# Editing an antibody against Glutaredoxin 1

The target is Glutaredoxin 1: MDATIYTKENCVFCTRAKAVLEPYNPKILKLDEDFNREQFFEVFPTAKTFPQIIINGEKIGGFTELEQWMAFNKPDDSF

The starting antibody Fv, numbered sequentially along each chain, is: VH: EVQLLESGGGLVQPGGSLRLSCAASGFTLSSYSMAWVRQAPGKGLEWVSLLERIGGYTYYADSVKGRFTISRDNSKNTLFLQMNRLRVEDTAVYFCVREPIGYPGVFDLWGRGTLVTVSS VL: DIQMTQSPSTLSASVGDRVTMTCRASQTVYDYLAWYQQKPGKAPKLLIYQASSLQSGIPSRFSGSGSGTEFTLTISSLQPDDVATYYCQQSDSSFTFGLGTKVEIK

A model of the two together, with the target as the first chain:
Amino acid sequence: MDATIYTKENCVFCTRAKAVLEPYNPKILKLDEDFNREQFFEVFPTAKTFPQIIINGEKIGGFTELEQWMAFNKPDDSF
Amino acid sequence: EVQLLESGGGLVQPGGSLRLSCAASGFTLSSYSMAWVRQAPGKGLEWVSLLERIGGYTYYADSVKGRFTISRDNSKNTLFLQMNRLRVEDTAVYFCVREPIGYPGVFDLWGRGTLVTVSS
Amino acid sequence: DIQMTQSPSTLSASVGDRVTMTCRASQTVYDYLAWYQQKPGKAPKLLIYQASSLQSGIPSRFSGSGSGTEFTLTISSLQPDDVATYYCQQSDSSFTFGLGTKVEIK
């Protein structure tokens, strides 16, 4: 799985997204280090929030959409 | 019916410890991220801690970091808050809360709360 | 840290009035904004999530609007059952609640 997370400083949902995706070694990009707000809106013109997540080349959205995506695409880990 | 029921509150001296419990019924607690929110008497609401459903990661407000520990026992369907080195400013009603799947960042299910009083 | 400022702190209105209260964030919280109702001696109840989405079971007289730094909760026709304190809460950076707006019937 190829995952990229667009993050910013002091962002609890960014930290939660990194934790959820940690087993897949995601690429972490950080605002004002790896991109600026103009570049961010060029990639995500309708984005309202951080983080923004790309999985296998597809923009899936923020943390809300990540949780939904994991529920459909990850094997059930409940025991 | 889904519900959360807190227990373990009481009177404790500064520097003391308490362990709060939150029994979940009507749903599987481990399927949700769970949190604690507190309210000092006559005051507003303050988030305390969150336990992530995926991976068991924990998060704390700066005011309690290093003193409080959130945990769960899935076999008992119960959430816990271990509170150590309590201070007078920790006096509050403590609510156990559930974060919904699909729209995180809010709390859609609240317990009735349990009062913790930290006083000499 | 994000500061959440609610105004007014107390709001008095008559039954049937349209009431509006505001919540301002010290920096953008995008649409990560919720509203809760709390009656005395009770736990808070979620009214609005994602700035404008009405929670299931909440009367349609409640509505939320705004984005970024400025948010509004509106009660289109105030009812006696709506006497409560209303809290906004951001979740962009941690979880921060405003200090509340107390709504009273005059």

All structures and binding changes here are computed predictions, not measurements.

## Heavy-chain R53N

Heavy-chain Arg53, in CDR-H2, forms a salt bridge with the target's Glu67. What does R53N do to predicted binding?

It weakens it, and no reliable pose emerges. Neutral asparagine probably lacks the charge and reach to pair with Glu67. The starting design remains the template.

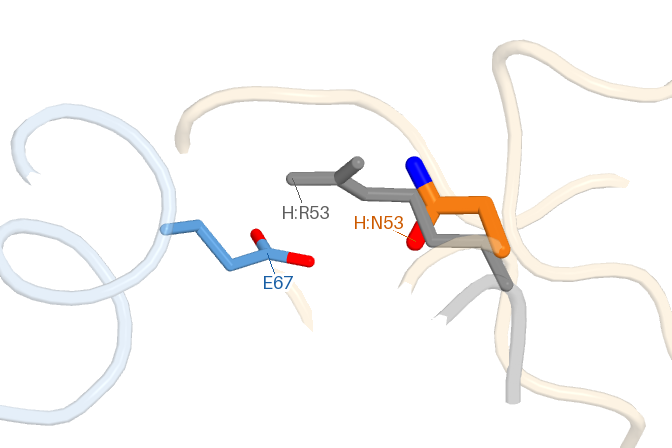
Heavy-chain R53N near Glu67, with the old side chain gray, the new one orange and target residues blue. In every panel, a dashed line is a polar contact in that particular model; the text counts only contacts that most of the models share.

## Light-chain F95Y

Light-chain Phe95, in CDR-L3, rests against the target's Val12. Is binding predicted to improve with F95Y?

Yes, greatly. Tyrosine keeps that packing and adds a hydrogen bond to the target's Arg16, which likely outweighs the contacts lost at light-chain Tyr30 and Ser93. This variant becomes the template.

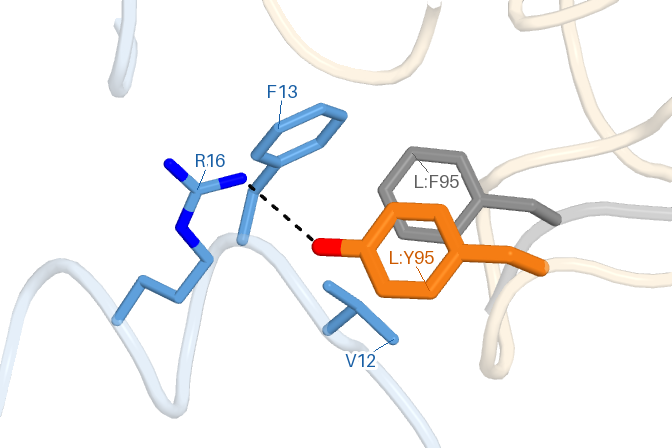
Light-chain F95Y with the target's Val12, Phe13 and Arg16.

## Heavy-chain E99D

Heavy-chain Glu99, in CDR-H3, pairs with the target's Arg16 while lying near its like-charged Glu67. Would E99D be expected to bind less well than the template?

Yes, far less well, with no dependable pose. Aspartate keeps the charge but is one carbon shorter, so reaching Arg16 may be the problem. Glu99 stays.

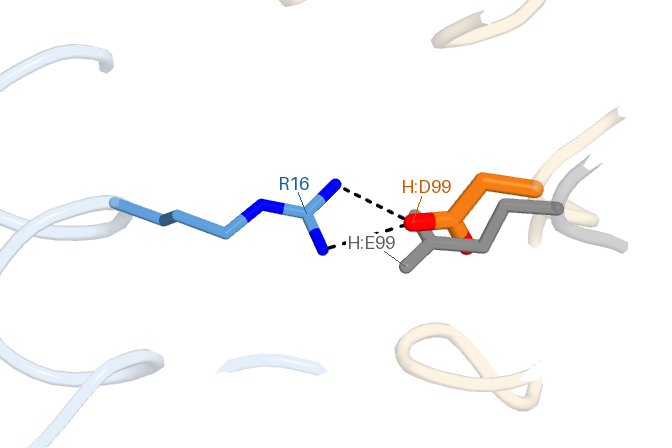
Heavy-chain E99D with the target's Arg16.

## Heavy-chain E52S

Heavy-chain Glu52, in CDR-H2, also forms a salt bridge with Arg16, touches the target's Val20 and sits near Glu67. Does E52S send predicted binding up, down or nowhere?

Down. Serine makes no consistent contact with the target. The salt bridge seems worth more than any relief from repulsion by Glu67, and the edit is dropped.

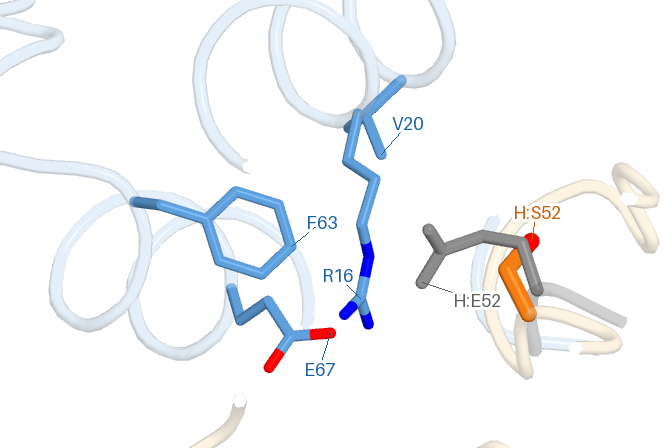
Heavy-chain E52S with the target's Arg16, Val20, Phe63 and Glu67.

## Heavy-chain R53K

R53K swaps heavy-chain Arg53, the partner of Glu67, for another positive residue. How does modelled binding respond?

It strengthens, and this variant becomes the template. Lysine makes the same salt bridge, so the contacts don't explain its advantage. Together with the asparagine result, this suggests the position needs a positive charge.

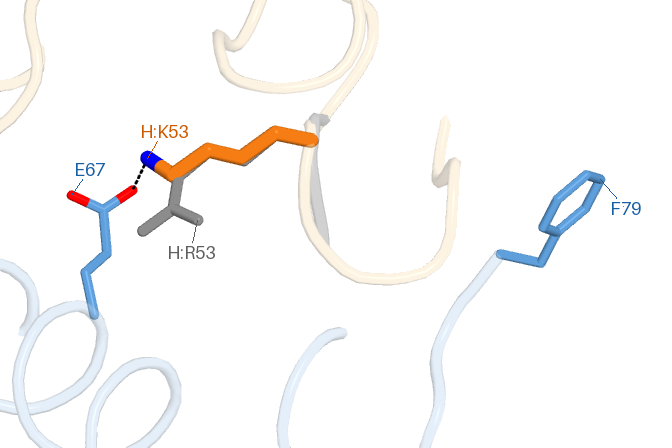
Heavy-chain R53K with the target's Glu67 and Phe79.

## Light-chain S94T

Light-chain Ser94, in CDR-L3, only grazes the target's Val12. Does the antibody bind better in the model with S94T?

No, worse, so serine stays. Threonine adds a methyl group yet brushes Val12 just as lightly, leaving no clear reason for the loss.

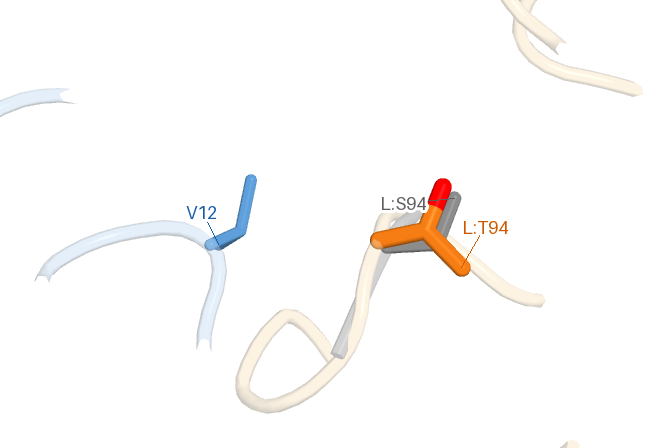
Light-chain S94T with the target's Val12.

## Heavy-chain Y57H

Heavy-chain Tyr57, in CDR-H2, lies against the target's Ala19 and hydrogen-bonds to its backbone. Would Y57H lower predicted binding?

No, it stays about the same. Histidine preserves both interactions, though heavy-chain Ile54 loses its packing against Glu67. Either polar ring appears to serve, and the template keeps tyrosine.

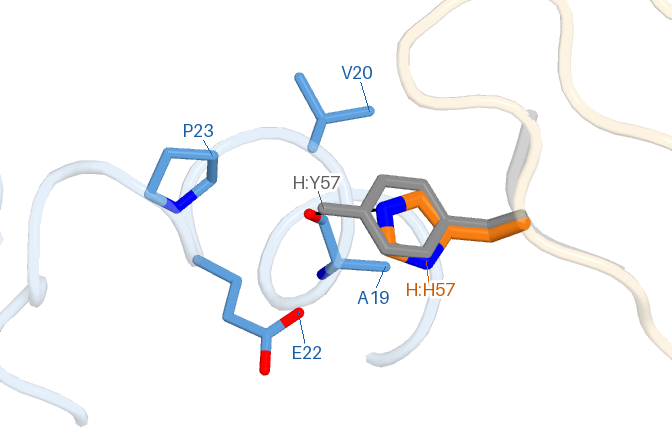
Heavy-chain Y57H with the target's Ala19, Val20, Glu22 and Pro23.

## Heavy-chain E52D and light-chain Y32L

Heavy-chain Glu52 contacts the target's Arg16 and Val20. Light-chain Tyr32, in CDR-L1, packs against the target's Phe13 and Thr49 and hydrogen-bonds to Thr49 and the Phe50 backbone. With E52D and Y32L together, is predicted binding up, down or flat?

Up, and both edits enter the template. Asp52 gives up Val20 but keeps the salt bridge, still near Glu67. Leu32 retains only Phe13, a natural partner for a hydrophobic side chain. Fewer contacts don't explain a gain, and neither edit can be credited alone.

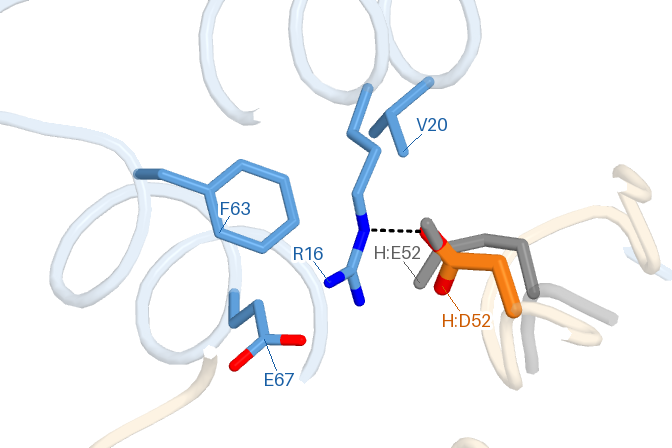
Heavy-chain E52D with the target's Arg16, Val20, Phe63 and Glu67.

## Heavy-chain P104G

Heavy-chain Pro104, in CDR-H3, nestles against the target's Phe13, Phe63 and Thr64. What follows for computed binding with P104G?

It becomes much weaker. Glycine only skims Phe13 and Thr64. Heavy-chain Ile101 gains contact with Glu67, but the Lys53 salt bridge disappears, as does some packing by heavy-chain Ile54 and light-chain Tyr30. Proline probably both covers the aromatic patch and stiffens the loop, and it is kept.

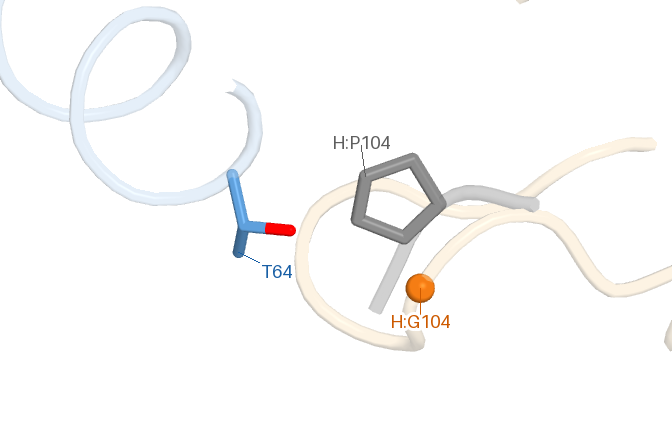
Heavy-chain P104G with the target's Thr64, the old binder laid onto the new pose.

## Light-chain Y95F

Light-chain Tyr95 packs against Val12 and hydrogen-bonds to Arg16. Does Y95F improve predicted binding?

No, it worsens it. Without the hydroxyl, the ring makes only glancing contact with either target residue. The hydrogen bond may also hold the ring in place, and Tyr95 remains.

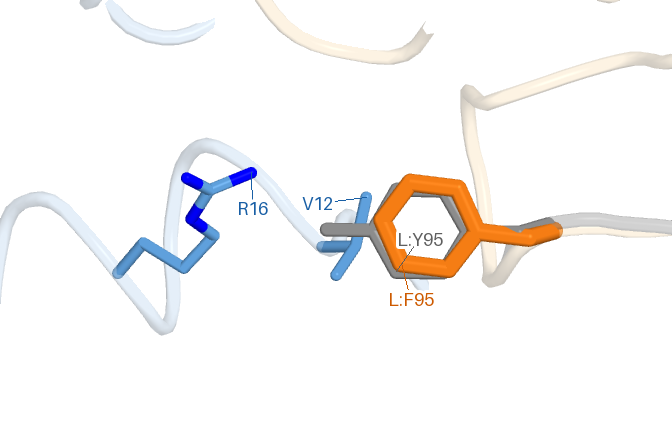
Light-chain Y95F with the target's Val12 and Arg16.

## Light-chain S91R

Light-chain Ser91, in CDR-L3, lightly touches the target's Val12 and Phe13. Would S91R be expected to fall short of the template?

Yes, and it is set aside. Arginine packs against Phe13, but light-chain Leu32 loses its own contact there. The bulky, charged side chain may simply displace a better hydrophobic partner.

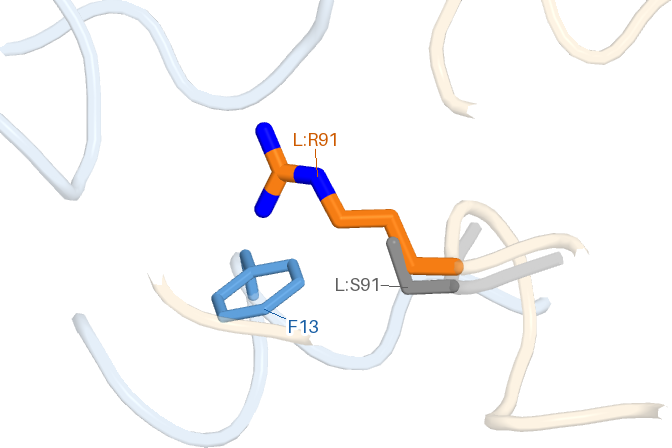
Light-chain S91R with the target's Phe13.

## Heavy-chain S33I

Heavy-chain Ser33, in CDR-H1, is just within reach of the target's Arg16 and Glu67. Which way, if any, does S33I move predicted binding?

Sharply down, with no trustworthy pose. A branched hydrophobic group could crowd the nearby salt bridges, so the template keeps its small, polar serine.

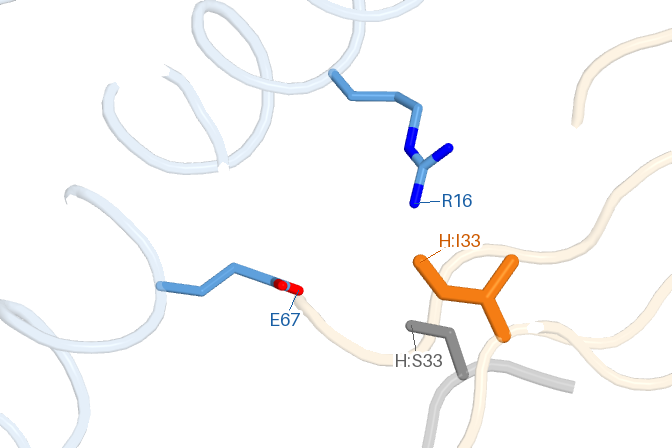
Heavy-chain S33I with the target's Arg16 and Glu67.

## Heavy-chain L50I and P104D

Heavy-chain Leu50, in CDR-H2, leans on the target's Arg16, while Pro104 covers Phe13, Phe63 and Thr64. How do L50I and P104D together change modelled binding?

They weaken it greatly, and neither is kept. Ile50 hardly reaches Arg16. Asp104 still meets both phenylalanines and hydrogen-bonds to Thr64, and light-chain Ser91 gains packing against Phe13. However, the new negative charge lies close to Glu67. Repulsion, lost packing at Arg16 or both could be responsible.

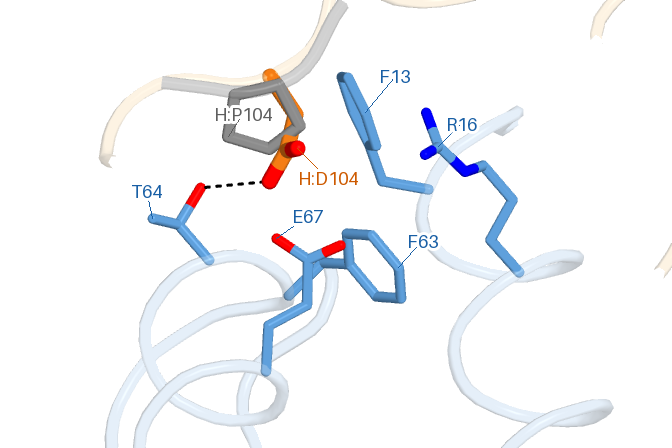
Heavy-chain P104D with the target's Phe13, Arg16, Phe63, Thr64 and Glu67.

## Light-chain Y95Q

Y95Q puts a flexible amide in place of light-chain Tyr95, which contacts Val12 and Arg16. Is predicted binding better?

No, worse, and the template stands. Glutamine can form hydrogen bonds but makes none to Arg16 here, and it scarcely touches Val12. The position seems to want both ring and hydroxyl.

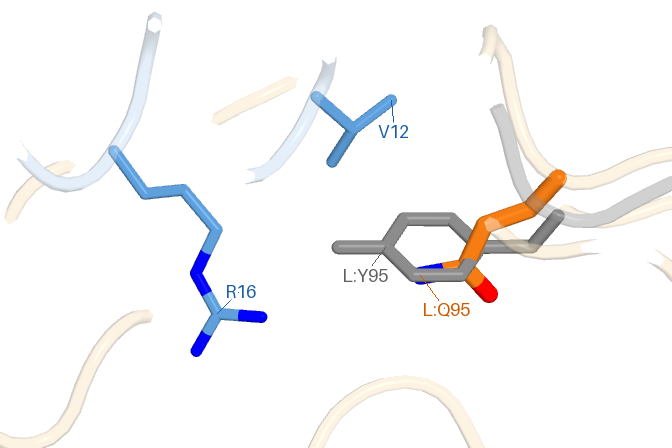
Light-chain Y95Q with the target's Val12 and Arg16.

## Heavy-chain E99P and P104Y

In CDR-H3, heavy-chain Glu99 pairs with Arg16 and Pro104 fits against Phe13, Phe63 and Thr64. Would E99P with P104Y be predicted to bind less well?

Yes, far less well, and no convincing pose is found. Removing the acid, relocating a proline and adding a large ring could each disrupt the loop's fit, but their effects can't be separated. Both edits are discarded.

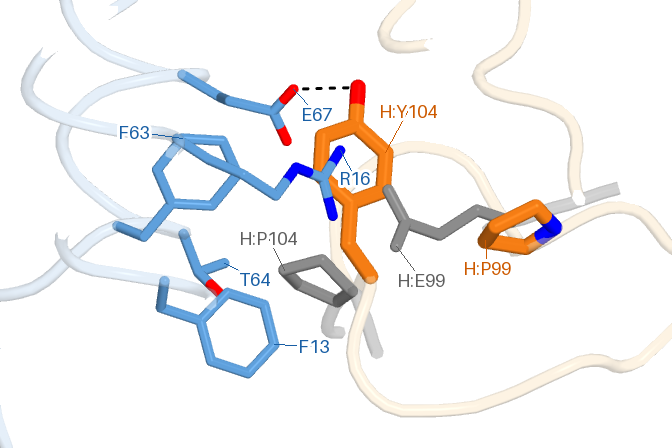
Heavy-chain E99P and P104Y with the target's Phe13, Arg16, Phe63, Thr64 and Glu67.

## Heavy-chain L50V and light-chain L32Y

Heavy-chain Leu50 packs against the target's Arg16, and light-chain Leu32 against its Phe13. With L50V and L32Y, does predicted binding rise, fall or hold?

It falls steeply, so both leucines stay. Val50 has no lasting target contact, Tyr32 meets Thr49 instead of Phe13, and heavy-chain Ile54 loses the target's Met70. Looser packing is a plausible cause, though neither edit is isolated.

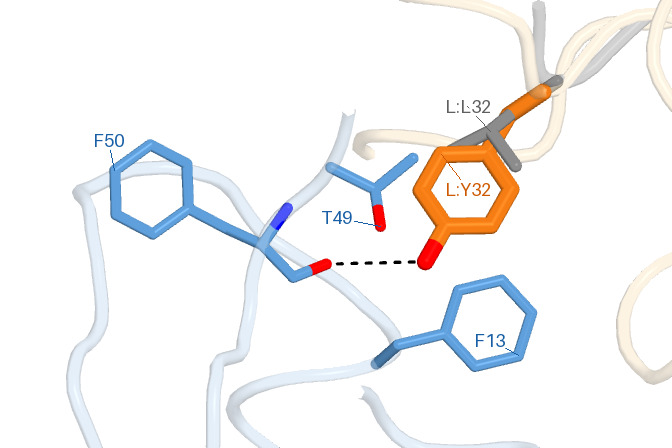
Light-chain L32Y with the target's Phe13, Thr49 and Phe50.

## The resulting design

The best design carries heavy-chain E52D and R53K with light-chain Y32L and F95Y. It is predicted to bind far better than the starting antibody, with a confidently modelled interface.

Its sequence is: VH: EVQLLESGGGLVQPGGSLRLSCAASGFTLSSYSMAWVRQAPGKGLEWVSLLDKIGGYTYYADSVKGRFTISRDNSKNTLFLQMNRLRVEDTAVYFCVREPIGYPGVFDLWGRGTLVTVSS VL: DIQMTQSPSTLSASVGDRVTMTCRASQTVYDLLAWYQQKPGKAPKLLIYQASSLQSGIPSRFSGSGSGTEFTLTISSLQPDDVATYYCQQSDSSYTFGLGTKVEIK

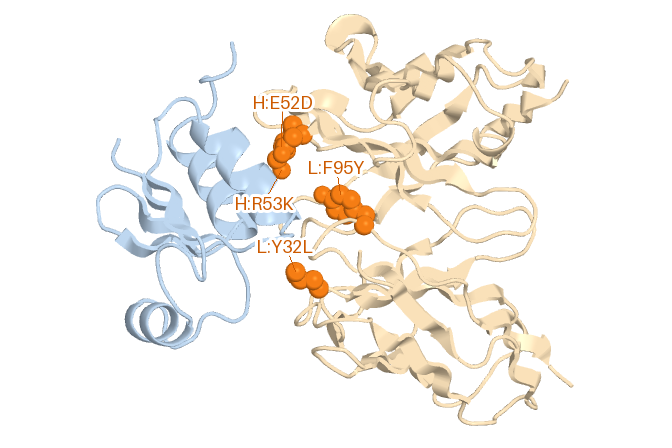
The final complex, with the target pale blue, the antibody pale orange and changed side chains as orange spheres.

## What the target wants

The predictions favor surrounding the target's Arg16 with acids at heavy-chain 52 and 99, the latter a full-length glutamate, and with light-chain Tyr95, whose ring also covers Val12. Heavy-chain Leu50 packs there too, though it was only changed in paired edits. The target's Glu67 calls for a positive charge at heavy-chain 53, preferably lysine.

On the hydrophobic side, the favored design sets heavy-chain Pro104 against Phe13, Phe63 and Thr64, and light-chain Leu32 against Phe13. Beside the target's Ala19, heavy-chain 57 accepts tyrosine or histidine.

The predictions argue against removing the salt-bridging charges, swapping Pro104 for glycine, or enlarging the serines at heavy-chain 33 and light-chain 91 and 94. More tentatively, they discourage another acid near Glu67.